Substitutions in a nanobody against a glyoxalase-like domain-containing protein

The surface this nanobody covers on its target, a glyoxalase-like domain-containing protein, consists mainly of a helix and the loop that follows it. Charged residues from a strand and a second helix lie at its edges. All structures and binding effects described here are computed predictions, and none has been measured.

Target sequence: MTSRWVGVTIDCVDVKRVATFWSALLDRPQGPSEPGWVYLGHPGELLPRLVFQPVTEPKQGKVRLHLDIAVDNIDQGVTQVIALGGRHTGERHDYDQGAVVVMADPEGHEFCWSSTTDSPDTPRSWHYRALLKGWLG

Starting nanobody sequence: EVQLVESGGGLVQPGGSLTLSCAASGSTFTINAMAWYRQAPGKKRELVAGINIDGETNYMDSVKGRFTISRDNAKNSVYLQMNSLRAEDTAVYYCAATRTAGGRPGAYWGQGTLVTVSS

Backbone model:
Amino acid sequence: MTSRWVGVTIDCVDVKRVATFWSALLDRPQGPSEPGWVYLGHPGELLPRLVFQPVTEPKQGKVRLHLDIAVDNIDQGVTQVIALGGRHTGERHDYDQGAVVVMADPEGHEFCWSSTTDSPDTPRSWHYRALLKGWLG
Amino acid sequence: EVQLVESGGGLVQPGGSLTLSCAASGSTFTINAMAWYRQAPGKKRELVAGINIDGETNYMDSVKGRFTISRDNAKNSVYLQMNSLRAEDTAVYYCAATRTAGGRPGAYWGQGTLVTVSS
Repeated sequence: MTSRWVGVTIDCVDVKRVATFWSALLDRPQGPSEPGWVYLGHPGELLPRLVFQPVTEPKQGKVRLHLDIAVDNIDQGVTQVIALGGRHTGERHDYDQGAVVVMADPEGHEFCWSSTTDSPDTPRSWHYRALLKGWLG
Repeated sequence: EVQLVESGGGLVQPGGSLTLSCAASGSTFTINAMAWYRQAPGKKRELVAGINIDGETNYMDSVKGRFTISRDNAKNSVYLQMNSLRAEDTAVYYCAATRTAGGRPGAYWGQGTLVTVSS
């Protein structure tokens, strides 16, 4: 038996709003979907799809599983998250090799907005960059 | 080319008030989000407040209730009303903006305005 991670499902009261946020933030187009649902990504892509599932109840409490999004510059990205209808939660952690800011999408789903330093010794977030280079080209 | 120009900084006593202004010029595109950041000596720049084109706001906890961000879309301007100022609010305040569609997304920064809160 083999298994493969194919997607992450996010429960949303306003599917269009939340999916538009993530589509713009990740520069990832909407794919084929069911009425009332939105999917980011296509079947057969290497990256797992993001699936936005309609629910009637709003989020309560902090998420127990969250996405980690790597960016080149955290502060410039914070203003872009706000433009898309997200928010800064106020939580930030600084490390020698980078920083992490906890952000939230328009329905309050927390995620980590993170960078490594531009040090030559850290372009090896290597695992991530190697995967992207291989997939793009 | 977009230029952001901050104004309104200065010296003020603790408990005092200031209004910062930031005007965007040099382009006909619509500014989507505008935000204020600040950097105190020896510290990293941090978000103070942001506002998007729909008027939704985001405040750092340390300024909630004391600072109010607002915008005038006709003038491509953002304002920060700062009340009940404290010594820890002393910093260079920077305006930042992002634009809506009509080209590549871009982030724009002003050159900063100094706010000093001192007796």

Residues are numbered sequentially along each chain, without an antibody numbering scheme. The target's main helix presents polar D75, Q76, T79 and Q80, then nonpolar I82, A83 and L84, and its loop carries R87 and H88. The binder meets this surface with its framework and its three variable loops, CDR1, CDR2 and CDR3. Each mutant changes one binder residue in the current lead, which is initially the starting sequence.

1. The modelled interface after N58->G is much less stable. In the starting design, this CDR2 asparagine rests against target R87 and H88 and hydrogen-bonds to the H88 backbone. Glycine has no side chain to offer, and the mutant cannot be placed reliably on the target, which suggests that the asparagine helps anchor the binder to the target's loop. N58 stays.

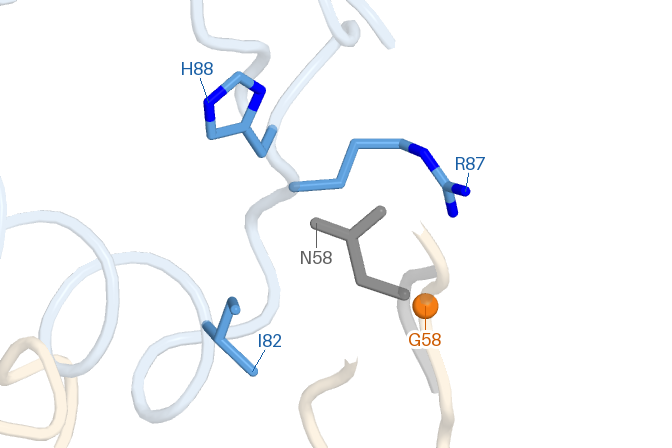
N58->G laid onto the earlier design's pose, with the old side chain in gray, the new residue in orange and target I82, R87 and H88 in blue. Only one of the repeated predictions is pictured each time, with dashes for its possible hydrogen bonds; the discussion ignores those that don't recur across predictions.

2. With I51->F, the binder is predicted to be far looser than the current lead. I51, in CDR2, only grazes target I82, yet phenylalanine leaves the binder without a dependable pose. So slight a contact does not explain the loss, though the larger ring may disturb the binder's own packing. I51 is retained.

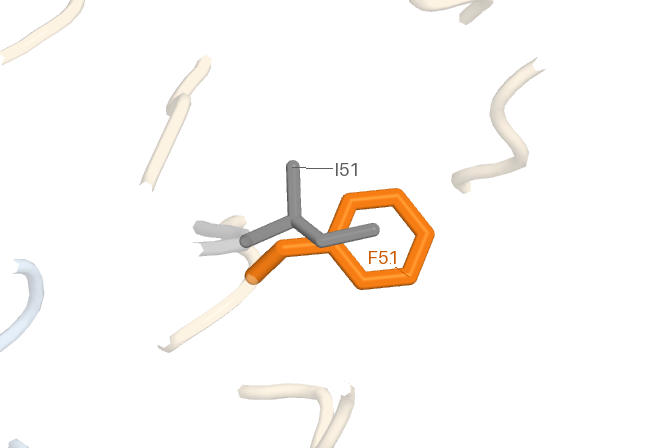
I51->F, with no target residue near enough to be drawn.

3. The model suggests that T100->I raises affinity for the target. Threonine at this CDR3 position makes no consistent contact, whereas isoleucine lies against target A83 and L84. Covering the nonpolar end of the helix with a hydrocarbon side chain is a plausible source of the gain. Elsewhere, binder R45 gains a salt bridge to target D75, while binder N52 loses its hydrogen bond to the target I82 backbone and its contact with target A83. This mutant becomes the current lead.

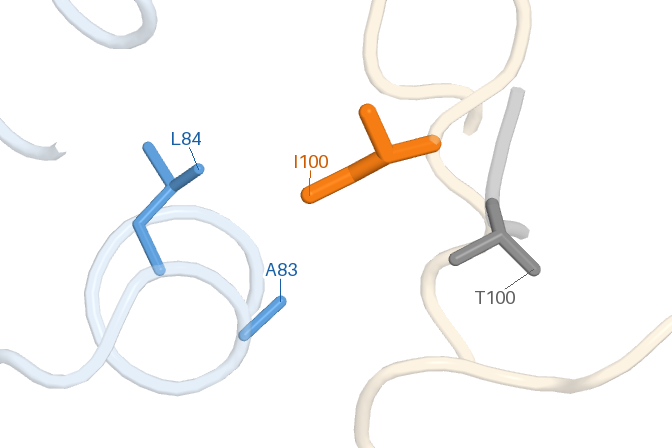
T100->I beside target A83 and L84.

4. The prediction for N58->D is that binding falls sharply. Asparagine's contacts with target R87 and H88 give way to an uncertain placement of the binder. Aspartate is nearly the same size, but it is negatively charged and its side chain cannot donate a hydrogen bond. The bond to the target H88 backbone may therefore depend on the amide as a donor. The substitution is dropped.

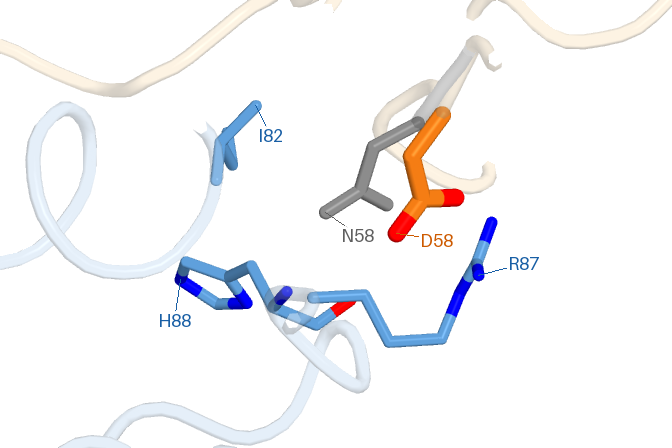
N58->D laid onto the earlier design's pose, with target I82, R87 and H88.

5. Mutant N58->Y has greatly diminished predicted binding. Tyrosine can donate a hydrogen bond, but its hydroxyl sits at the far end of a bulky ring. It probably cannot reproduce asparagine's close fit against target R87 and H88, and no convincing complex emerges. The current lead keeps N58.

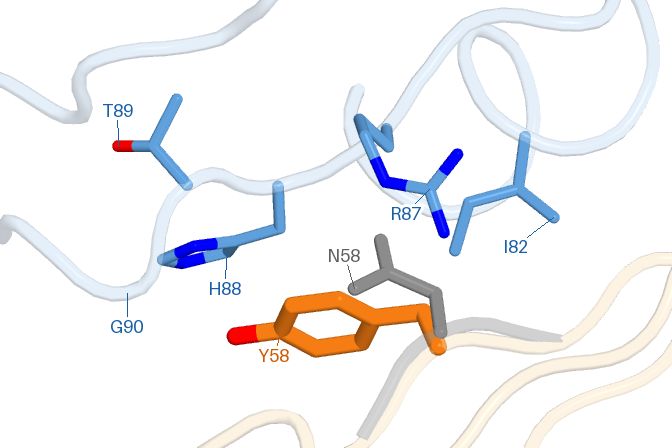
N58->Y laid onto the earlier design's pose, with target I82, R87, H88, T89 and G90.

6. The interface after A35->G is expected to be much less stable. This CDR1 alanine makes only glancing contact with target T79, yet the glycine mutant has no well-defined pose. The contacts alone do not account for this. Removing the methyl group may leave a cavity or make the binder's backbone too flexible. A35 stays.

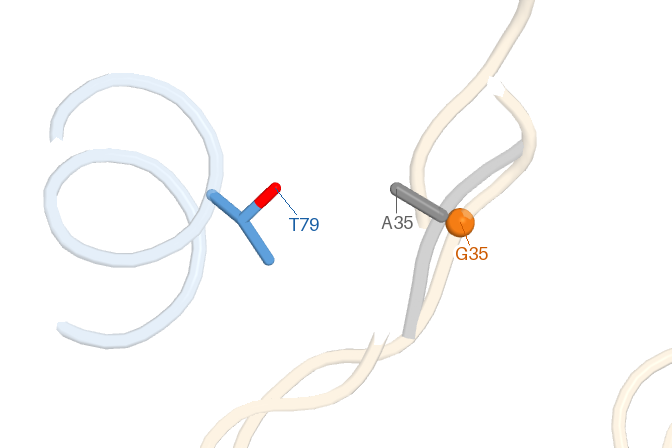
A35->G laid onto the earlier design's pose, with target T79.

7. With T98->A, the binder is predicted to be tighter than the current lead. In CDR3, threonine contacts target T79, Q80 and A83, and alanine keeps T79 and Q80. Binder N32 picks up contact with target A83, while binder Y37 loses its packing against target D75 and binder R45 loses its salt bridge there. A smaller side chain may let the helix seat more comfortably, even though some contacts disappear. A98 is carried forward with I100.

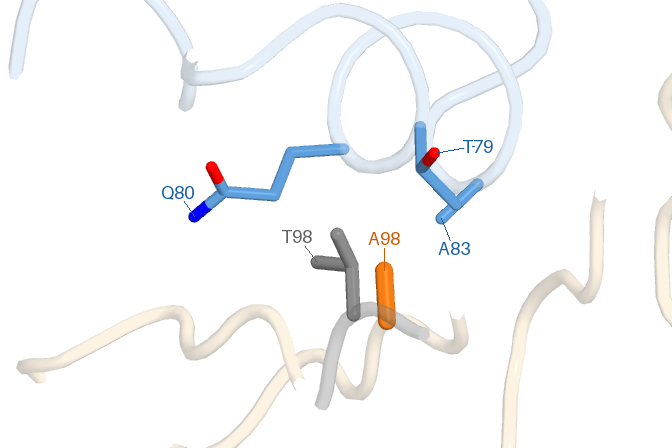
T98->A beside target T79, Q80 and A83.

8. The model suggests that A33->I leaves affinity far lower than before. This CDR1 alanine sits against target I82 and A83, and with isoleucine the binder finds no reliable position. A nonpolar patch can favor a larger nonpolar residue only if there is room, and here a methyl group seems to fill the space already. A33 is retained.

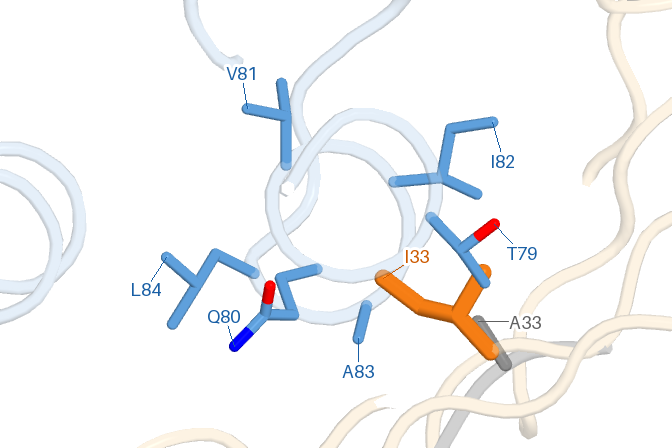
A33->I laid onto the earlier design's pose, with target residues T79 through L84.

9. For A33->M, computed binding is steeply down. Methionine is unbranched and more flexible than isoleucine, but it too replaces alanine's fit against target I82 and A83 with an uncertain pose. Together, these mutants point to size as the likely problem, regardless of branching. The current lead is unchanged.

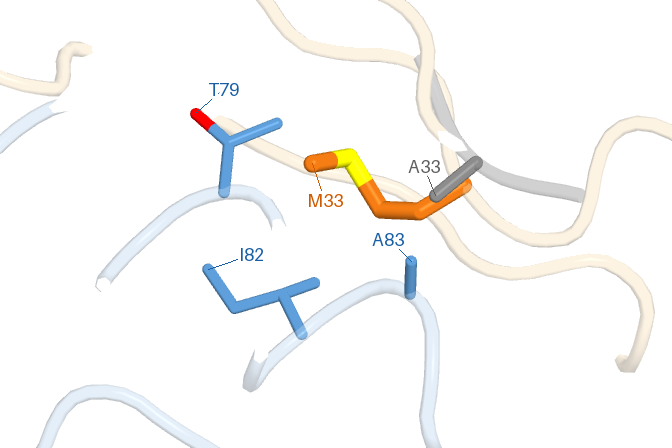
A33->M beside target T79, I82 and A83.

10. Mutant G106->H roughly preserves predicted binding. Glycine and histidine both just brush target Q80 from CDR3. Elsewhere, binder Y37 and P105 gain packing against target D75 and L84 respectively, and binder R104 forms a salt bridge with target D27, while binder L47 loses contact with target I82. The position appears to have room for a ring, but the rearrangement brings no clear benefit, so G106 stays.

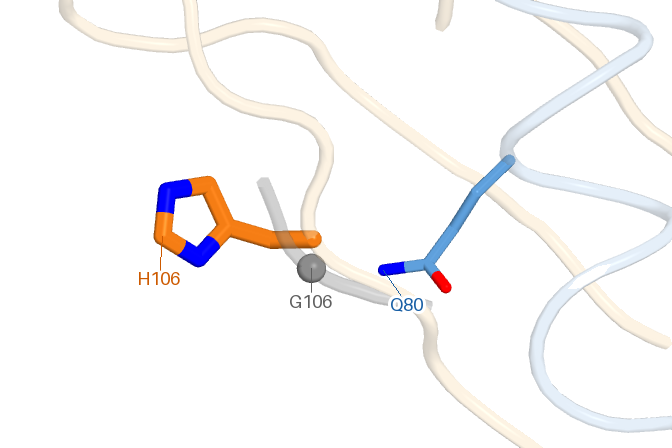
G106->H beside target Q80.

11. The modelled interface after I100->R is less stable. Isoleucine's packing against target A83 and L84 is lost, and arginine makes no lasting contact in its place. Like the original threonine, charged arginine seems a poorer match for this nonpolar patch, and it may prefer to stay in water. I100 is kept.

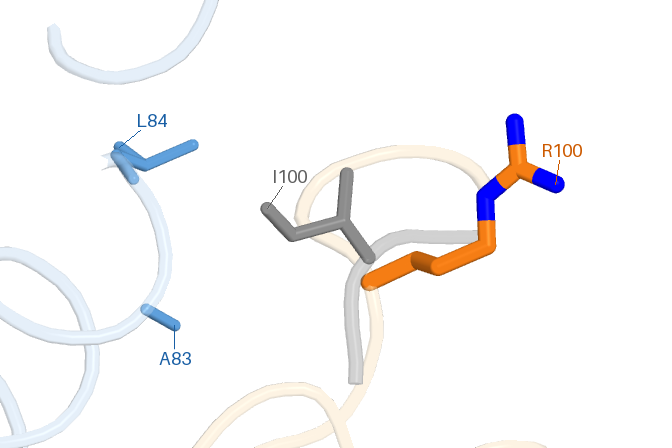
I100->R beside target A83 and L84.

12. With T57->N, predicted binding is on par with the current lead. Neither residue at this CDR2 position holds a contact with the target, which probably explains why exchanging small polar side chains matters so little. Being next to binder N58 in sequence does not give a residue the same role. T57 stays.

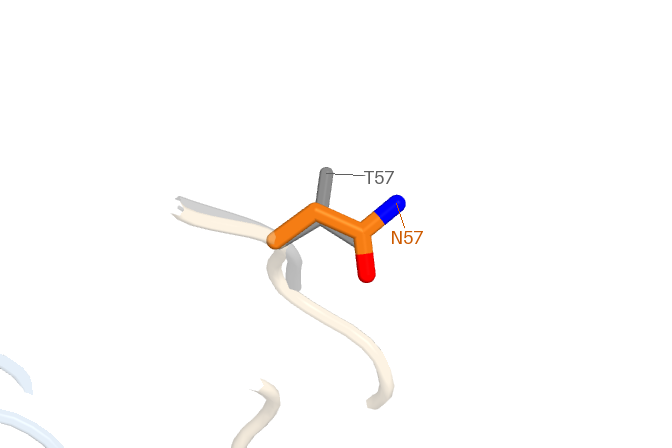
T57->N, with no target residue near enough to be drawn.

13. The model suggests that G50->S lowers affinity greatly. Glycine in CDR2 scarcely reaches target I82, whereas serine presses against it. Binder N58 loses its packing against target R87, binder E56 loses its salt bridge to target R17, and binder K44 is no longer near the like-charged target R92. Binder R104 gains a salt bridge to target D27, and binder P105 gains contact with target L84. A reasonable reading is that even a small side chain wedges CDR2 out of position, at a cost the new contacts cannot repay. G50 is retained.

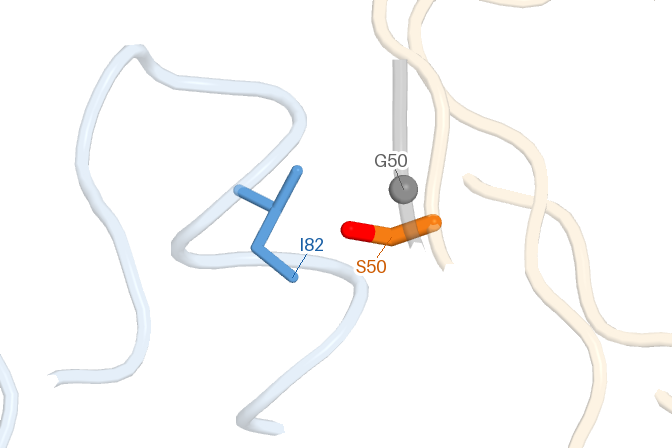
G50->S beside target I82.

14. For N58->Y, now in a lead that includes A98, the prediction is again a large drop in binding. Asparagine here lies against target R87 and hydrogen-bonds to the target H88 backbone, while tyrosine yields no trustworthy pose. The change in CDR3 apparently does nothing to make room for a ring at the target's loop. N58 stays.

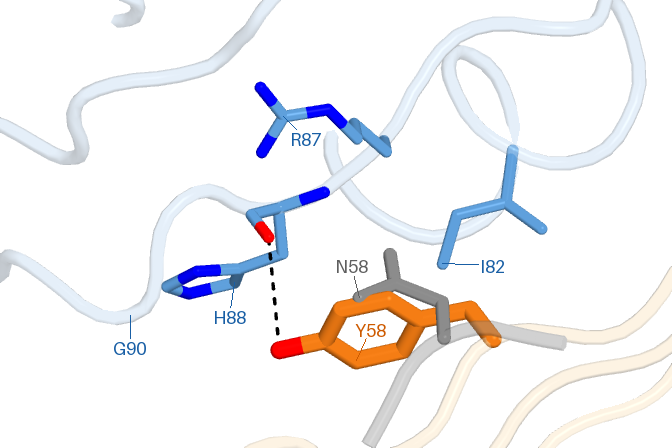
N58->Y beside target I82, R87, H88 and G90.

15. Mutant N58->W has severely diminished computed binding. The contact with target R87 and the bond to the target H88 backbone again give way to an unresolved placement. Removing the side chain, charging it and enlarging it all fare badly, so the site probably needs both the compact shape and the neutral amide of asparagine. Tryptophan is not carried forward.

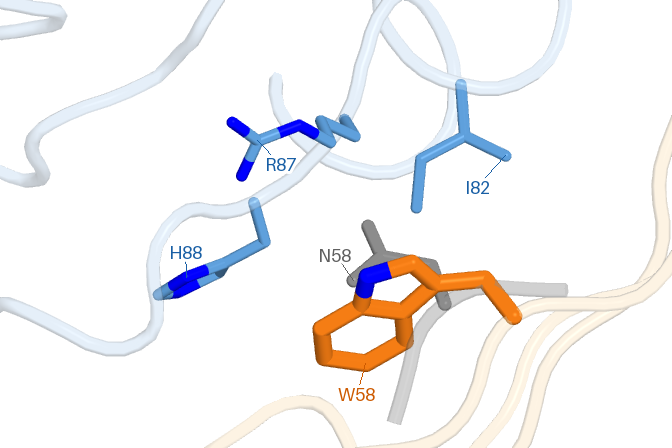
N58->W beside target I82, R87 and H88.

16. The interface after E56->R is expected to be about as stable as before. This CDR2 glutamate forms a salt bridge with target R17, and arginine puts a like charge there instead. Binder L47 also loses contact with target I82. Tolerance of a charge reversal suggests that the bridge contributes little, perhaps because water screens charges at the edge of the site. The current lead keeps E56.

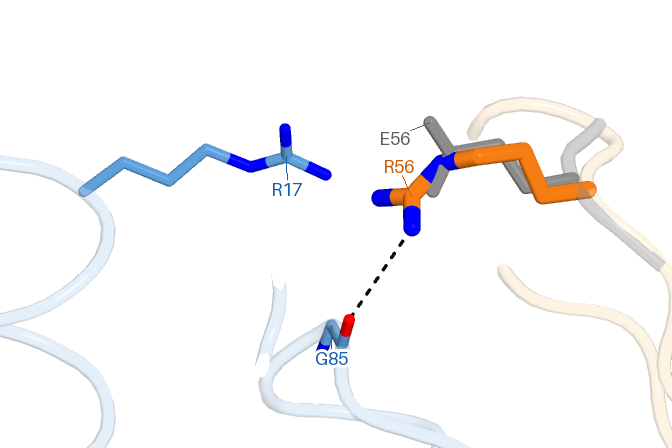
E56->R beside target R17 and G85.

17. With A107->F, the binder is predicted to be tighter than the current lead. Alanine in CDR3 touches target Q80, whereas phenylalanine lies across target D75, Q76 and T79. Binder Y37 regains packing against target D75 but loses its hydrogen bond to the target T79 backbone. Polar residues also have carbon surfaces, and a broad ring plausibly covers them better than a methyl group can. F107 joins A98 and I100 in the current lead.

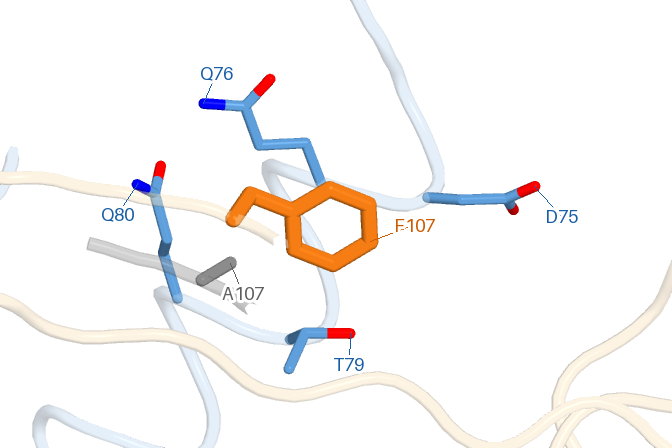
A107->F beside target D75, Q76, T79 and Q80.

18. The model suggests that F107->R leaves affinity much lower. The ring's packing against target D75, Q76 and T79 is gone, and the binder has no settled pose. Although arginine could in principle pair with target D75, a flexible, charged side chain appears to suit this spot poorly compared with nonpolar alanine or phenylalanine. F107 is retained.

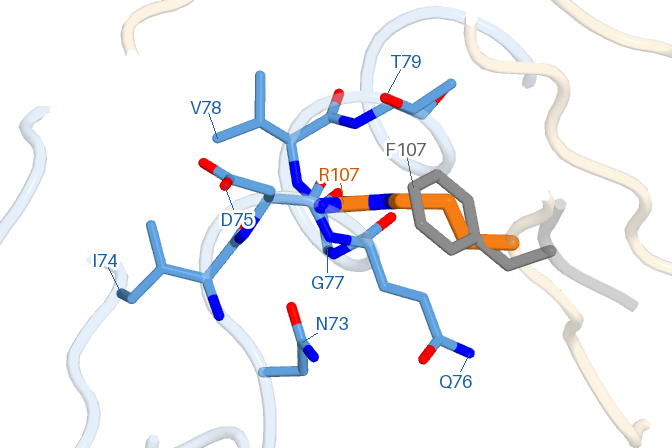
F107->R laid onto the earlier design's pose, with target residues N73 through T79.

The best design overall combines T98->A, T100->I and A107->F. It is predicted to bind far better than the starting nanobody, and its interface is modelled with confidence.

Final nanobody sequence: EVQLVESGGGLVQPGGSLTLSCAASGSTFTINAMAWYRQAPGKKRELVAGINIDGETNYMDSVKGRFTISRDNAKNSVYLQMNSLRAEDTAVYYCAAARIAGGRPGFYWGQGTLVTVSS

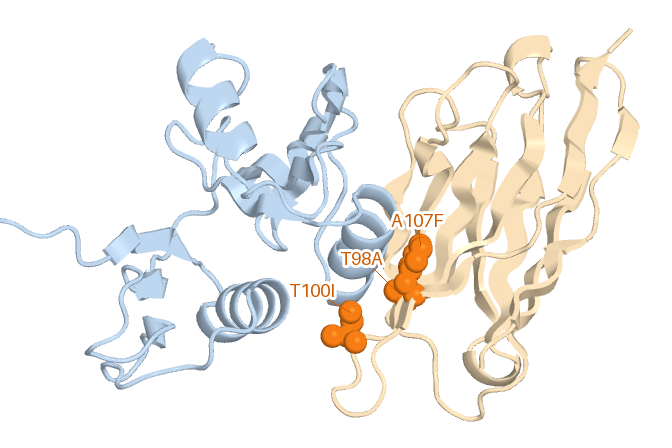
The whole final complex, with the target in pale blue, the binder in pale orange and the side chains that differ from the start as orange spheres.

Against this target, the predictions favor nonpolar CDR3 side chains sized to their places along the helix. These are an aromatic ring at binder position 107 over target D75, Q76 and T79, a small alanine at 98 against target T79 and Q80, and isoleucine at 100 over target Q80, A83 and L84. At the target's loop, they favor asparagine at binder position 58, hydrogen-bonded to the target H88 backbone. Near target I82, they favor keeping binder A33 and G50 small.

Other contacts support the final model, although no mutant tests them directly. Binder Y37 hydrogen-bonds to target T79 and the D75 backbone, and binder N52 to the target I82 backbone. Binder L47 and M60 rest against target H88, binder W109 meets target D75, and binder K44 forms a salt bridge with target D94.

The predictions tolerate the substitutions tried at binder positions 56, 57 and 106. They disfavor added bulk at 33 or 50, phenylalanine at 51, glycine at 35, arginine at 100 or 107, and every replacement tried for N58.